# Designing an antibody against a Natrinema cupin protein

The target, a cupin domain-containing protein from Natrinema, has this sequence: MTYSVTDPEDLEPVADRPCDLRRLSEAAGLDSVAINRFAAAPGEQLPLAYHYHETQEEAFVVCSGTLRVETPDGEFEVAEGSMFAASPEAPHRAYNPADANDPVSVIAIGAPPVDGDAVPYETGE

The starting design is an antibody Fv: VH: QVQLQQSGAELVRPGTSVKVSCKASGYTYNSGVMEWIKQRPGQGLEWIGVILSRNDLANYNEKFRVKATLTADKSSSTAYMQLSSLTSDDSAVYFCARGRFEYWGQGTLVTVSA VL: DIVMTQAAPSVPVTPGESVSISCRSSKSLDDGEGDIALFWFLQRPGQSPQVLIYRASTRYSGVPDRFSGSGSGTAFTLRISRVEAEDVGVYYCMQGLEVPLTFGSGTRLEIK

A model of the two together, with the target as the first chain:
Amino acid sequence: MTYSVTDPEDLEPVADRPCDLRRLSEAAGLDSVAINRFAAAPGEQLPLAYHYHETQEEAFVVCSGTLRVETPDGEFEVAEGSMFAASPEAPHRAYNPADANDPVSVIAIGAPPVDGDAVPYETGE
Amino acid sequence: QVQLQQSGAELVRPGTSVKVSCKASGYTYNSGVMEWIKQRPGQGLEWIGVILSRNDLANYNEKFRVKATLTADKSSSTAYMQLSSLTSDDSAVYFCARGRFEYWGQGTLVTVSA
Amino acid sequence: DIVMTQAAPSVPVTPGESVSISCRSSKSLDDGEGDIALFWFLQRPGQSPQVLIYRASTRYSGVPDRFSGSGSGTAFTLRISRVEAEDVGVYYCMQGLEVPLTFGSGTRLEIK
């Protein structure tokens, strides 16, 4: 595959996920990065629950709405047009709060595209 | 290649504390993650917890939260586990592990004897 | 806590034959990304544990292809084909889905 255009709305949503997930990089045949579109209604979260990656760098680019991210350093609000990044060994949980006014739409980028790299984390409170 | 070298066997009395070390060496390996696992004689494996030394975080099995304290010295690439208020139930081999359990230390035998 | 059950404490095998070791979890190990948080380890006599399998079916680098894992949800199997003498030891499953990480009680592979 040399060139492609992928519209997330032309893809089937992945079944049985905590929010709407469309696998962009997979559909485009990209092997060096993982790129997904998440759309979370108020009260939904991105996959996974509170976790960290051992090797993967992860970024969330907010396309619409506001993303809330829980970390050991506190909570972040990530506005439309902004990006949240997590280095390896940085626990986080990304979600849209139940009292939000709007859905949040996010492009998630992970590199390298590793399998089984996510590790559960439990806050000490 | 990555190697994990643990401190030697300990014979200690009840009510005291002991500190086990685990030094990572080998090729450049920038992970700050170290897992700790307990194995009582003739028995299975228990996960104690993990230290994420890059961010000064630790996560514990609640069973060990009072018993074990995980620390690390980033400059020497050494992780530590301190066990406090020792009883005979703490007699075990203790392992460190890294890289999603790909690398294991050789184990440290702790014997708590009156 | 997720309970990991290995019902068989030991399994006898004749060298060159195949054997299966079972593991069950008290809760589905499917994660929110469609992966399966199930590991298999071998501990040979007098040695530290060695990881064999992660994601229920993916072998770690350097693990011979005669080791294979299968299963999803709450039921998992490790299959060892063409068993060799060096495969003797205790096999543990472990879940990596939730803190605390938990191991099965182990299944000892014995040569007849």
């Amino acid at each position: 595959m040399t060139y492609s255009v992928t519209d997330p709305e032309d893809l089937e949503p992945v079944a049985d996920r905590p929010c709407d997930l469309r696998r962009l990089s997979e559909a485009a045949g990209l092997d060096s990065v993982a790129i997904n579109r998440f759309a979370a209604a108020p009260g939904e979260q991105l996959p996974l629950a509170y976790h960290y990656h051992e090797t993967q760098e992860e970024a969330f680019v907010v396309c619409s709405g506001t993303l809330r991210v829980e970390t050991p350093d506190g909570e972040f609000e990530v506005a439309e047009g902004s990006m949240f990044a997590a280095s390896p060994e940085a626990p986080h949980r990304a979600y849209n709060p139940a009292d939000a006014n709007d859905p949040v739409s996010v492009i998630a980028i992970g590199a390298p595209p590793v399998d089984g790299d996510a590790v559960p984390y439990e806050t000490g409170e | 290649q990555v190697q994990l070298q643990q401190s030697g066997a300990e014979l200690v009395r009840p009510g005291t504390s002991v500190k086990v070390s685990c030094k990572a060496s080998g090729y450049t390996y920038n992970s700050g993650v170290m897992e700790w696992i307990k194995q009582r004689p003739g028995q299975g494996l228990e996960w104690i917890g993990v230290i994420l030394s890059r961010n000064d975080l630790a996560n514990y099995n609640e069973k060990f939260r009072v018993k074990a304290t995980l620390t690390a010295d980033k400059s020497s690439s050494t992780a530590y586990m301190q066990l406090s208020s020792l009883t005979s139930d703490d007699s075990a081999v203790y392992f460190c592990a890294r890289g999603r359990f790909e690398y294991w230390g050789q184990g440290t035998l702790v014997t708590v004897s009156a | 806590d997720i309970v990991m059950t290995q019902a068989a404490p030991s399994v006898p095998v004749t060298p060159g034959e195949s054997v299966s070791i079972s593991c069950r979890s008290s809760k589905s190990l499917d994660d929110g990304e469609g992966d399966i948080a199930l590991f298999w380890f071998l501990q040979r006599p007098g040695q530290s544990p060695q990881v064999l399998i992660y994601r229920a079916s993916t072998r770690y680098s350097g693990v011979p292809d005669r080791f294979s894992g299968s299963g999803s949800g709450t039921a998992f199997t490790l299959r060892i084909s063409r068993v060799e003498a060096e495969d003797v030891g205790v096999y543990y499953c472990m879940q990596g889905l939730e803190v605390p990480l938990t191991f099965g009680s182990g299944t000892r592979l014995e040569i007849k």

Binder residues carry the prefix H: or L: for the heavy or light chain, and target residues have none. Numbering runs sequentially along each chain. Every structure and outcome here comes from computation, not from measurement.

The site consists mostly of loops and is rich in acidic residues. In the starting design, CDR-H1 and CDR-H2 gather around Glu89, and CDR-H2 also covers Tyr52, Pro91 and Tyr121. CDR-H3 reaches Glu54 and the stretch from Asp115 to Asp117. CDR-L1 meets Arg17, Pro47 and Leu48, while CDR-L3 lies along Pro120 to Glu122.

## The loops facing Glu89, Asp115 and Tyr121

The first design combines H:Val33Gly, H:Asn55Leu, L:Glu98Arg and L:Val99Lys. Predicted binding is greatly reduced. Originally, H:Val33 rests against Glu54 and Glu89, H:Asn55 hydrogen-bonds to the Glu89 backbone, L:Glu98 grazes Pro120, and L:Val99 lies along Pro120, Tyr121 and Glu122. The variant cannot be placed reliably, so its contacts are unknown. Positive charge might seem suited to an acidic site, but here it arrives with the loss of two valines and a hydrogen-bonding amide, and the effects cannot be separated.

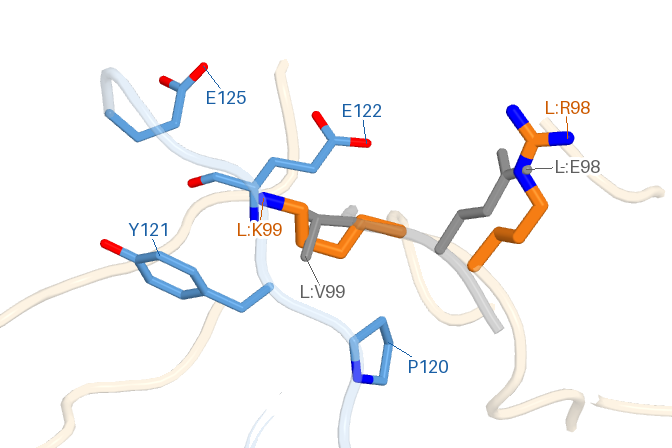
L:Val99Lys and L:Glu98Arg near Pro120, Tyr121, Glu122 and Glu125, with old side chains in gray, new ones in orange and target residues in blue. These views use one predicted model apiece and draw its polar contacts as dashes; the text follows the consensus of the predictions, so the two can differ.

On its own, L:Asp35Glu leaves predicted binding essentially unchanged. The aspartate sits near the like-charged Asp115, and so does the longer glutamate, so any repulsion presumably persists. Elsewhere, H:Arg100 loses its backbone hydrogen bond to Glu54. The starting design remains the best so far.

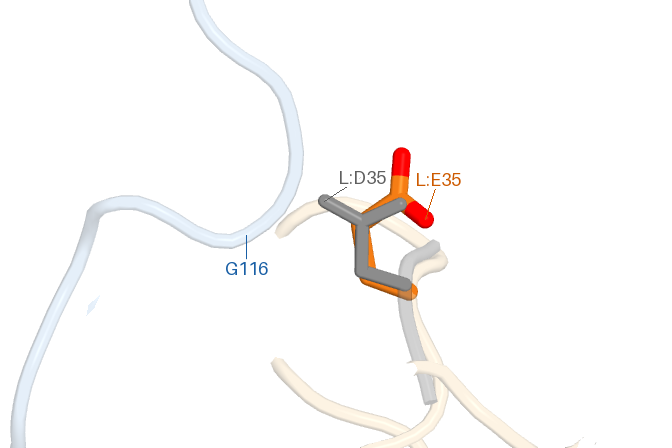
L:Asp35Glu beside Gly116.

With H:Leu52Phe alone, predicted binding is sharply reduced. The leucine nestles among Tyr52, Pro91 and Tyr121, whereas the phenylalanine variant has no dependable bound arrangement. An aromatic ring is chemically reasonable beside tyrosine and proline, so the trouble may be its size and rigidity in this setting. Leucine stays.

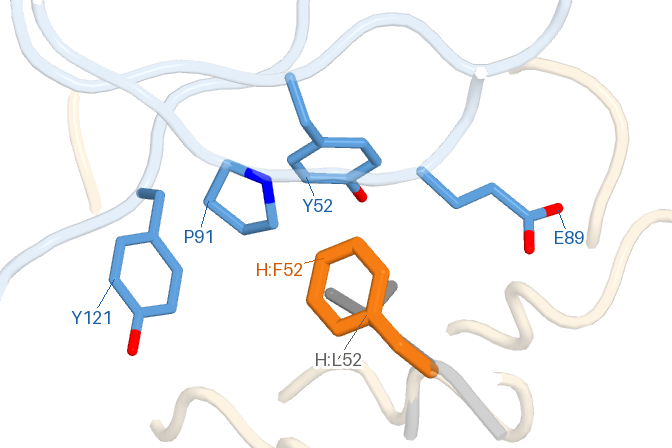
H:Leu52Phe among Tyr52, Glu89, Pro91 and Tyr121.

Next come H:Thr28Glu, H:Ser31Asp, H:Asn55Phe and H:Leu57Glu, and predicted binding is again much reduced. H:Thr28 has no consistent partner and H:Ser31 only brushes Glu89, but H:Asn55 bonds to the Glu89 backbone and H:Leu57 covers Pro72 and Pro91. No reliable complex emerges after the changes. Adding carboxylates near an acidic surface, one in place of a leucine that covers prolines, is a plausible cause, though no substitution is isolated.

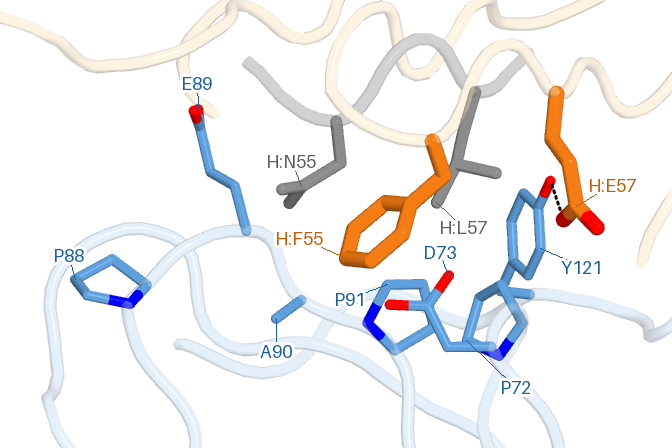
H:Asn55Phe and H:Leu57Glu near Pro72, Asp73, Glu89, Pro91 and Tyr121.

## CDR-L1 and its neighbors

Predicted binding is reduced by L:Asp31Gly. The aspartate leans on Leu48, and glycine keeps no lasting contact. Nearby L:Glu33 also loses its hold on Pro47 and Leu48 and its backbone hydrogen bond to Arg17. This suggests that L:Asp31 helps position the loop, which a flexible glycine may do less well. The starting design is kept.

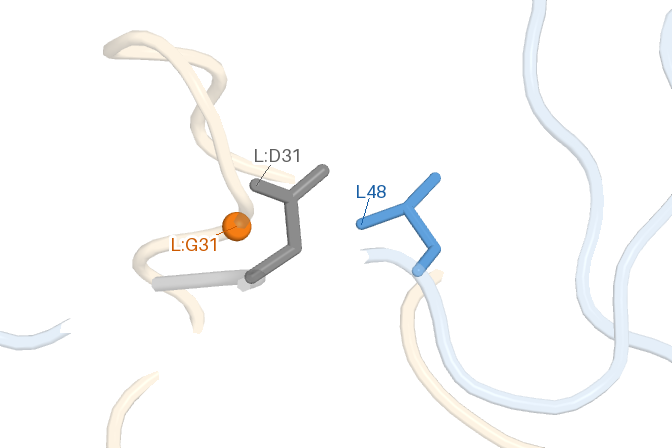
L:Asp31Gly next to Leu48.

When H:Asn55Gly, H:Ala58Thr, L:Glu33Met and L:Asp35Glu are made together, predicted binding is improved. L:Met33 keeps the glutamate's contacts with Pro47 and Leu48 and also reaches Leu21 and Phe38, while the backbone hydrogen bond at this position shifts from Arg17 to Arg23. A flexible, nonpolar side chain should suit that hydrophobic patch better than a carboxylate. L:Glu35 makes no persistent contact here, and H:Thr58, like the alanine, only skims Tyr121.

H:Gly55 gives up the asparagine's bond to Glu89, and H:Arg54 loses its contact and salt bridge with that residue. However, H:Ser53 now hydrogen-bonds to Glu89 through both backbone and side chain, and H:Val33 gains contact with Tyr52. The methionine is an attractive explanation, but the credit belongs to the set. All four substitutions are carried forward in the new best design so far.

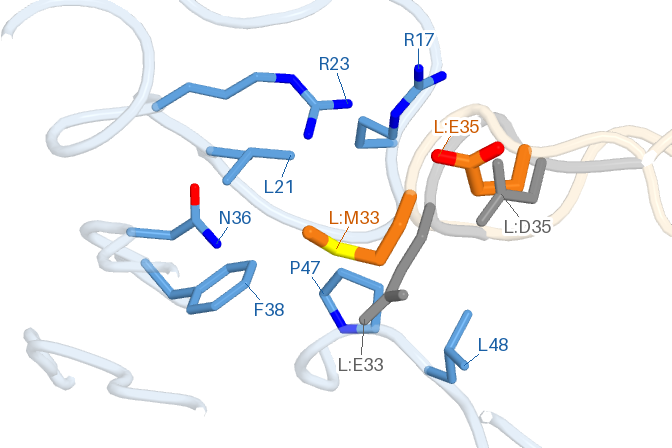
L:Glu33Met and L:Asp35Glu with Arg17, Leu21, Arg23, Phe38, Pro47 and Leu48.

A design with H:Gly99Pro, L:Asp31His, L:Gly96Ala and L:Leu97Val has strongly reduced predicted binding. Beforehand, H:Gly99 is at the fringe of Glu54, L:Gly96 and L:Leu97 are at the fringe of Pro120, and L:Asp31 rests on Leu48. Afterward, the antibody's position is uncertain. Replacing glycines restricts the backbone, especially with proline, so altered loop shapes may contribute, as may the loss of L:Asp31.

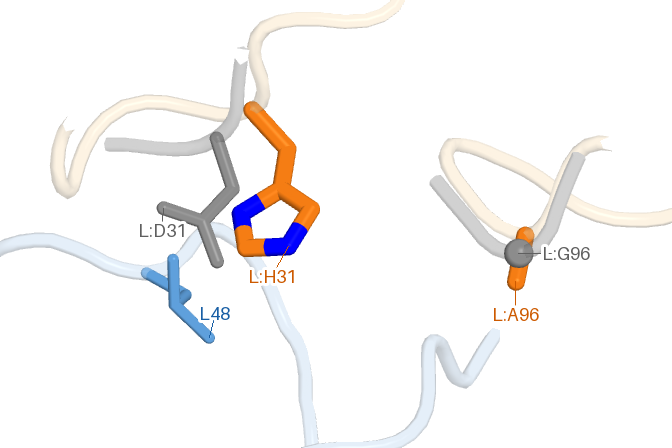
L:Asp31His and L:Gly96Ala, shown with Leu48.

Combining H:Ser53Tyr, H:Asn59Ile, L:Gly32Gln and L:Gly96Leu also leaves predicted binding far lower. H:Ser53 bonds to Glu89, H:Asn59 lies against Tyr121 and Glu122 and bonds to the latter's backbone, L:Gly32 makes a backbone bond to Arg17, and L:Gly96 just reaches Pro120. The variant yields no trustworthy complex. Isoleucine cannot supply the amide's hydrogen bond, and the other replacements add considerable bulk, so several causes are possible.

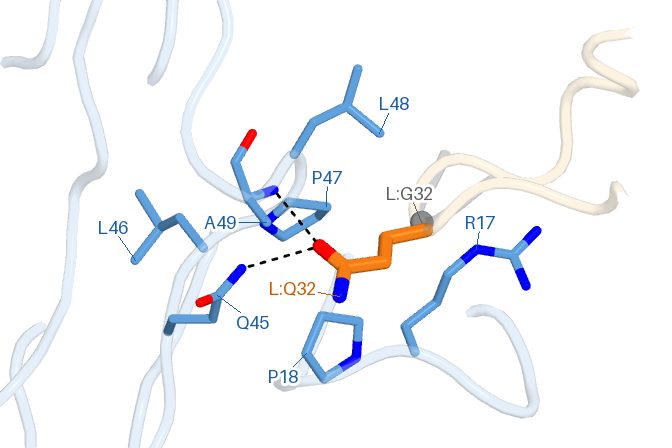
L:Gly32Gln near Arg17, Pro18, Pro47 and Leu48.

## CDR-H1, CDR-H2 and the surface around Tyr52

H:Ser31Gly, H:Val33Phe, H:Val50Ser and L:Tyr54Phe together bring a large reduction in predicted binding. In the best design so far, H:Val33 sits against Tyr52 and Glu89, with H:Ser31 marginally near Glu89 and H:Val50 marginally near Tyr52. The framework residue L:Tyr54 lies on Asp115 and Gly116. With no well-defined complex for the variant, crowding by H:Phe33 and loss of the tyrosine hydroxyl remain only candidate explanations.

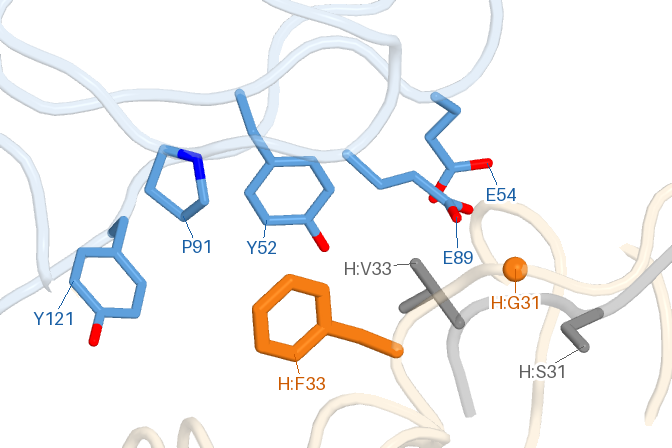
H:Val33Phe and H:Ser31Gly near Tyr52, Glu54, Glu89, Pro91 and Tyr121.

After H:Ser31Gln alone, predicted binding is about the same. Serine and glutamine both make only glancing contact with Glu89, so this peripheral position seems to tolerate a longer neutral side chain without profiting from it. Serine is retained.

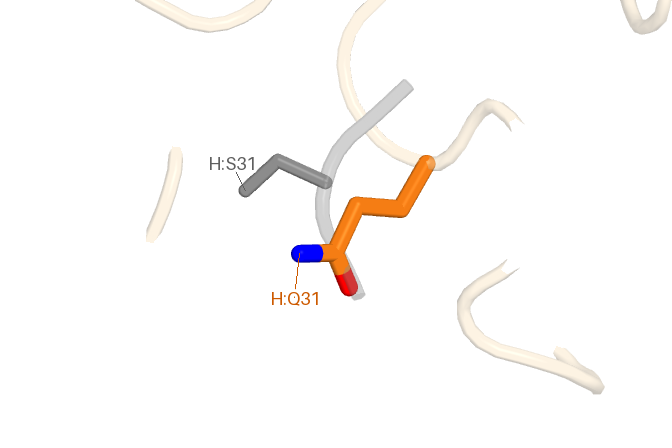
H:Ser31Gln, with no target residue close enough to be drawn.

For H:Leu52Phe, H:Thr58His, L:Gly32Ser and L:Leu97Ile, predicted binding is reduced. H:Phe52 keeps the leucine's current contacts with Tyr52, Glu89 and Pro91 and adds Tyr121. L:Ser32 preserves the backbone bond to Arg17 and adds contact with Pro18. H:His58 and L:Ile97 stay as peripheral to Tyr121 and Pro120 as their predecessors.

Meanwhile, H:Ser53 loses its hydrogen bonds to Glu89, although H:Val33 gains a backbone bond there. Phenylalanine can evidently be accommodated in this background, but the rearrangement around Glu89 may cost more than the added contacts return. None of these substitutions is kept.

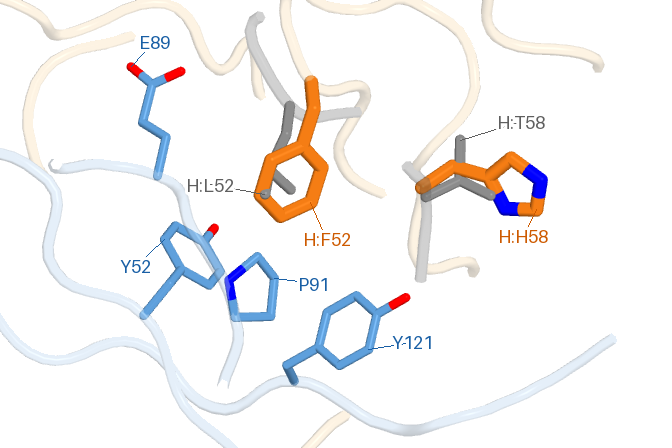
H:Leu52Phe and H:Thr58His with Tyr52, Glu89, Pro91 and Tyr121.

## The Arg17 edge and the Tyr121 region

The set H:Asn59His, H:Gly99His, L:Gly32Leu and L:Leu97Trp leaves predicted binding severely reduced. It replaces the asparagine bonded to Glu122, the glycine bonded to Arg17, and residues lightly touching Glu54 and Pro120. Where the variant would sit is unclear. Every replacement is larger, so crowding or loop distortion is plausible, but no single position can be blamed.

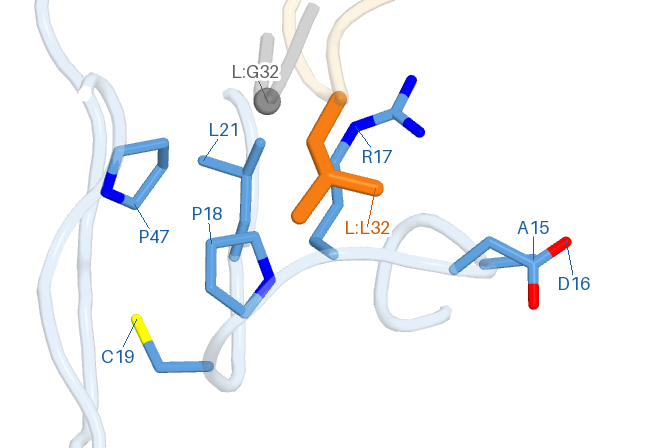
L:Gly32Leu, laid onto the earlier design's pose, near Asp16, Arg17, Pro18, Leu21 and Pro47.

With the single substitution L:Asp30Leu, predicted binding is improved. Neither side chain has a regular target partner, and the only contact change is that L:Tyr54 no longer lies on Asp115. The contacts therefore do not explain the gain. Removing a negative charge near an acidic target, or subtly reshaping CDR-L1, might be responsible. This becomes the best design so far.

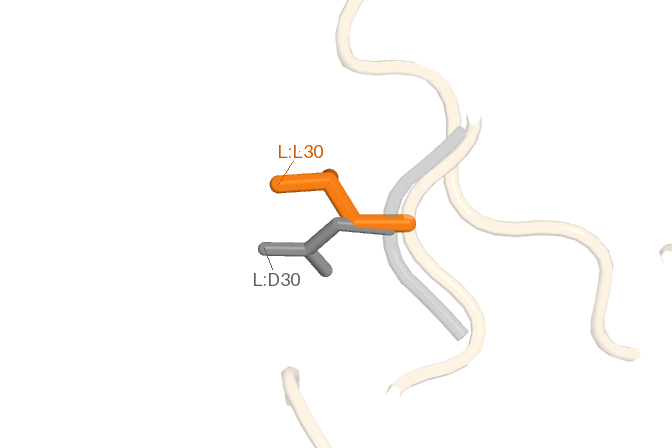
L:Asp30Leu, with no target residue near enough to be drawn.

Making H:Val50Arg, H:Leu52Pro, H:Arg54Tyr and L:Leu101Ser reduces predicted binding by a wide margin. H:Leu52 had covered Tyr52, Glu89 and Pro91, and H:Arg54 had by now formed a salt bridge with Asp73. H:Val50 and L:Leu101 had only skirted Tyr52 and Pro120. The variant has no credible placement. Proline may distort CDR-H2 and tyrosine cannot form the salt bridge, though their separate effects are unknown. The set is discarded.

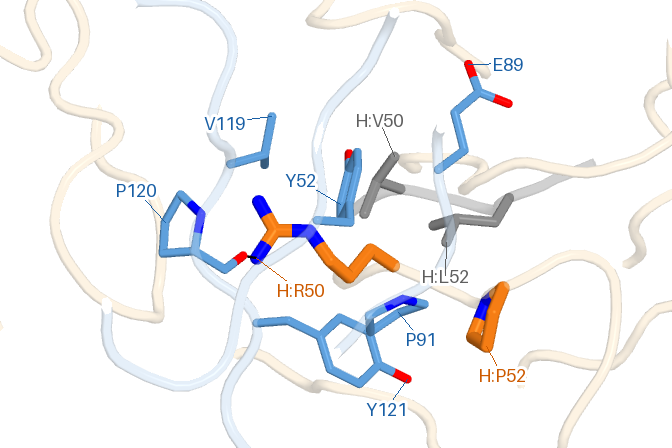
H:Leu52Pro and H:Val50Arg near Tyr52, Glu89, Pro91, Pro120 and Tyr121.

## The whole interface

The best design overall carries H:Asn55Gly, H:Ala58Thr, L:Asp30Leu, L:Glu33Met and L:Asp35Glu. Its predicted binding is greatly improved over the start, although confidence in the modelled interface is only moderate.

Its sequence is: VH: QVQLQQSGAELVRPGTSVKVSCKASGYTYNSGVMEWIKQRPGQGLEWIGVILSRGDLTNYNEKFRVKATLTADKSSSTAYMQLSSLTSDDSAVYFCARGRFEYWGQGTLVTVSA VL: DIVMTQAAPSVPVTPGESVSISCRSSKSLLDGMGEIALFWFLQRPGQSPQVLIYRASTRYSGVPDRFSGSGSGTAFTLRISRVEAEDVGVYYCMQGLEVPLTFGSGTRLEIK

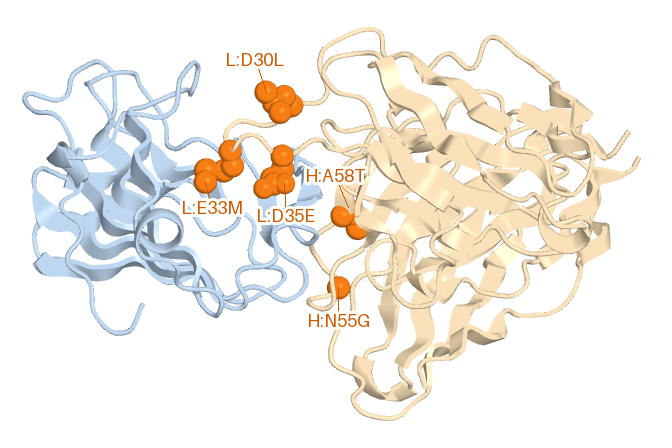
The final complex, with the target in pale blue, the binder in pale orange and the side chains that differ from the start as orange spheres.

The predictions favor nonpolar side chains of moderate size on this target's hydrophobic patches: H:Leu52 against Tyr52 and Pro91, H:Leu57 against Pro72 and Pro91, L:Met33 among Leu21, Phe38, Pro47 and Leu48, and L:Val99 along Pro120 and Tyr121. H:Val33 lies against Glu54 and Glu89.

Around these, the favored design offers polar partners to the acidic loops. H:Ser53 and the H:Gly32 backbone bond to Glu89, H:Arg54 pairs with Asp73, H:Asn59 bonds to the Glu122 backbone, and H:Arg100 engages Glu54, Gly116 and Asp117. Like charges persist between H:Glu35 and Glu54 and between L:Glu35 and Asp115, and neutral replacements there are untested.

Single substitutions give the firmest guidance: the predictions favor leucine over phenylalanine at H:52, aspartate over glycine at L:31, and leucine over aspartate at L:30. More tentatively, because the evidence comes from combinations, they argue against enlarging the glycines at H:99, L:32 and L:96, adding acidic residues around Glu89, or replacing several interface anchors at once.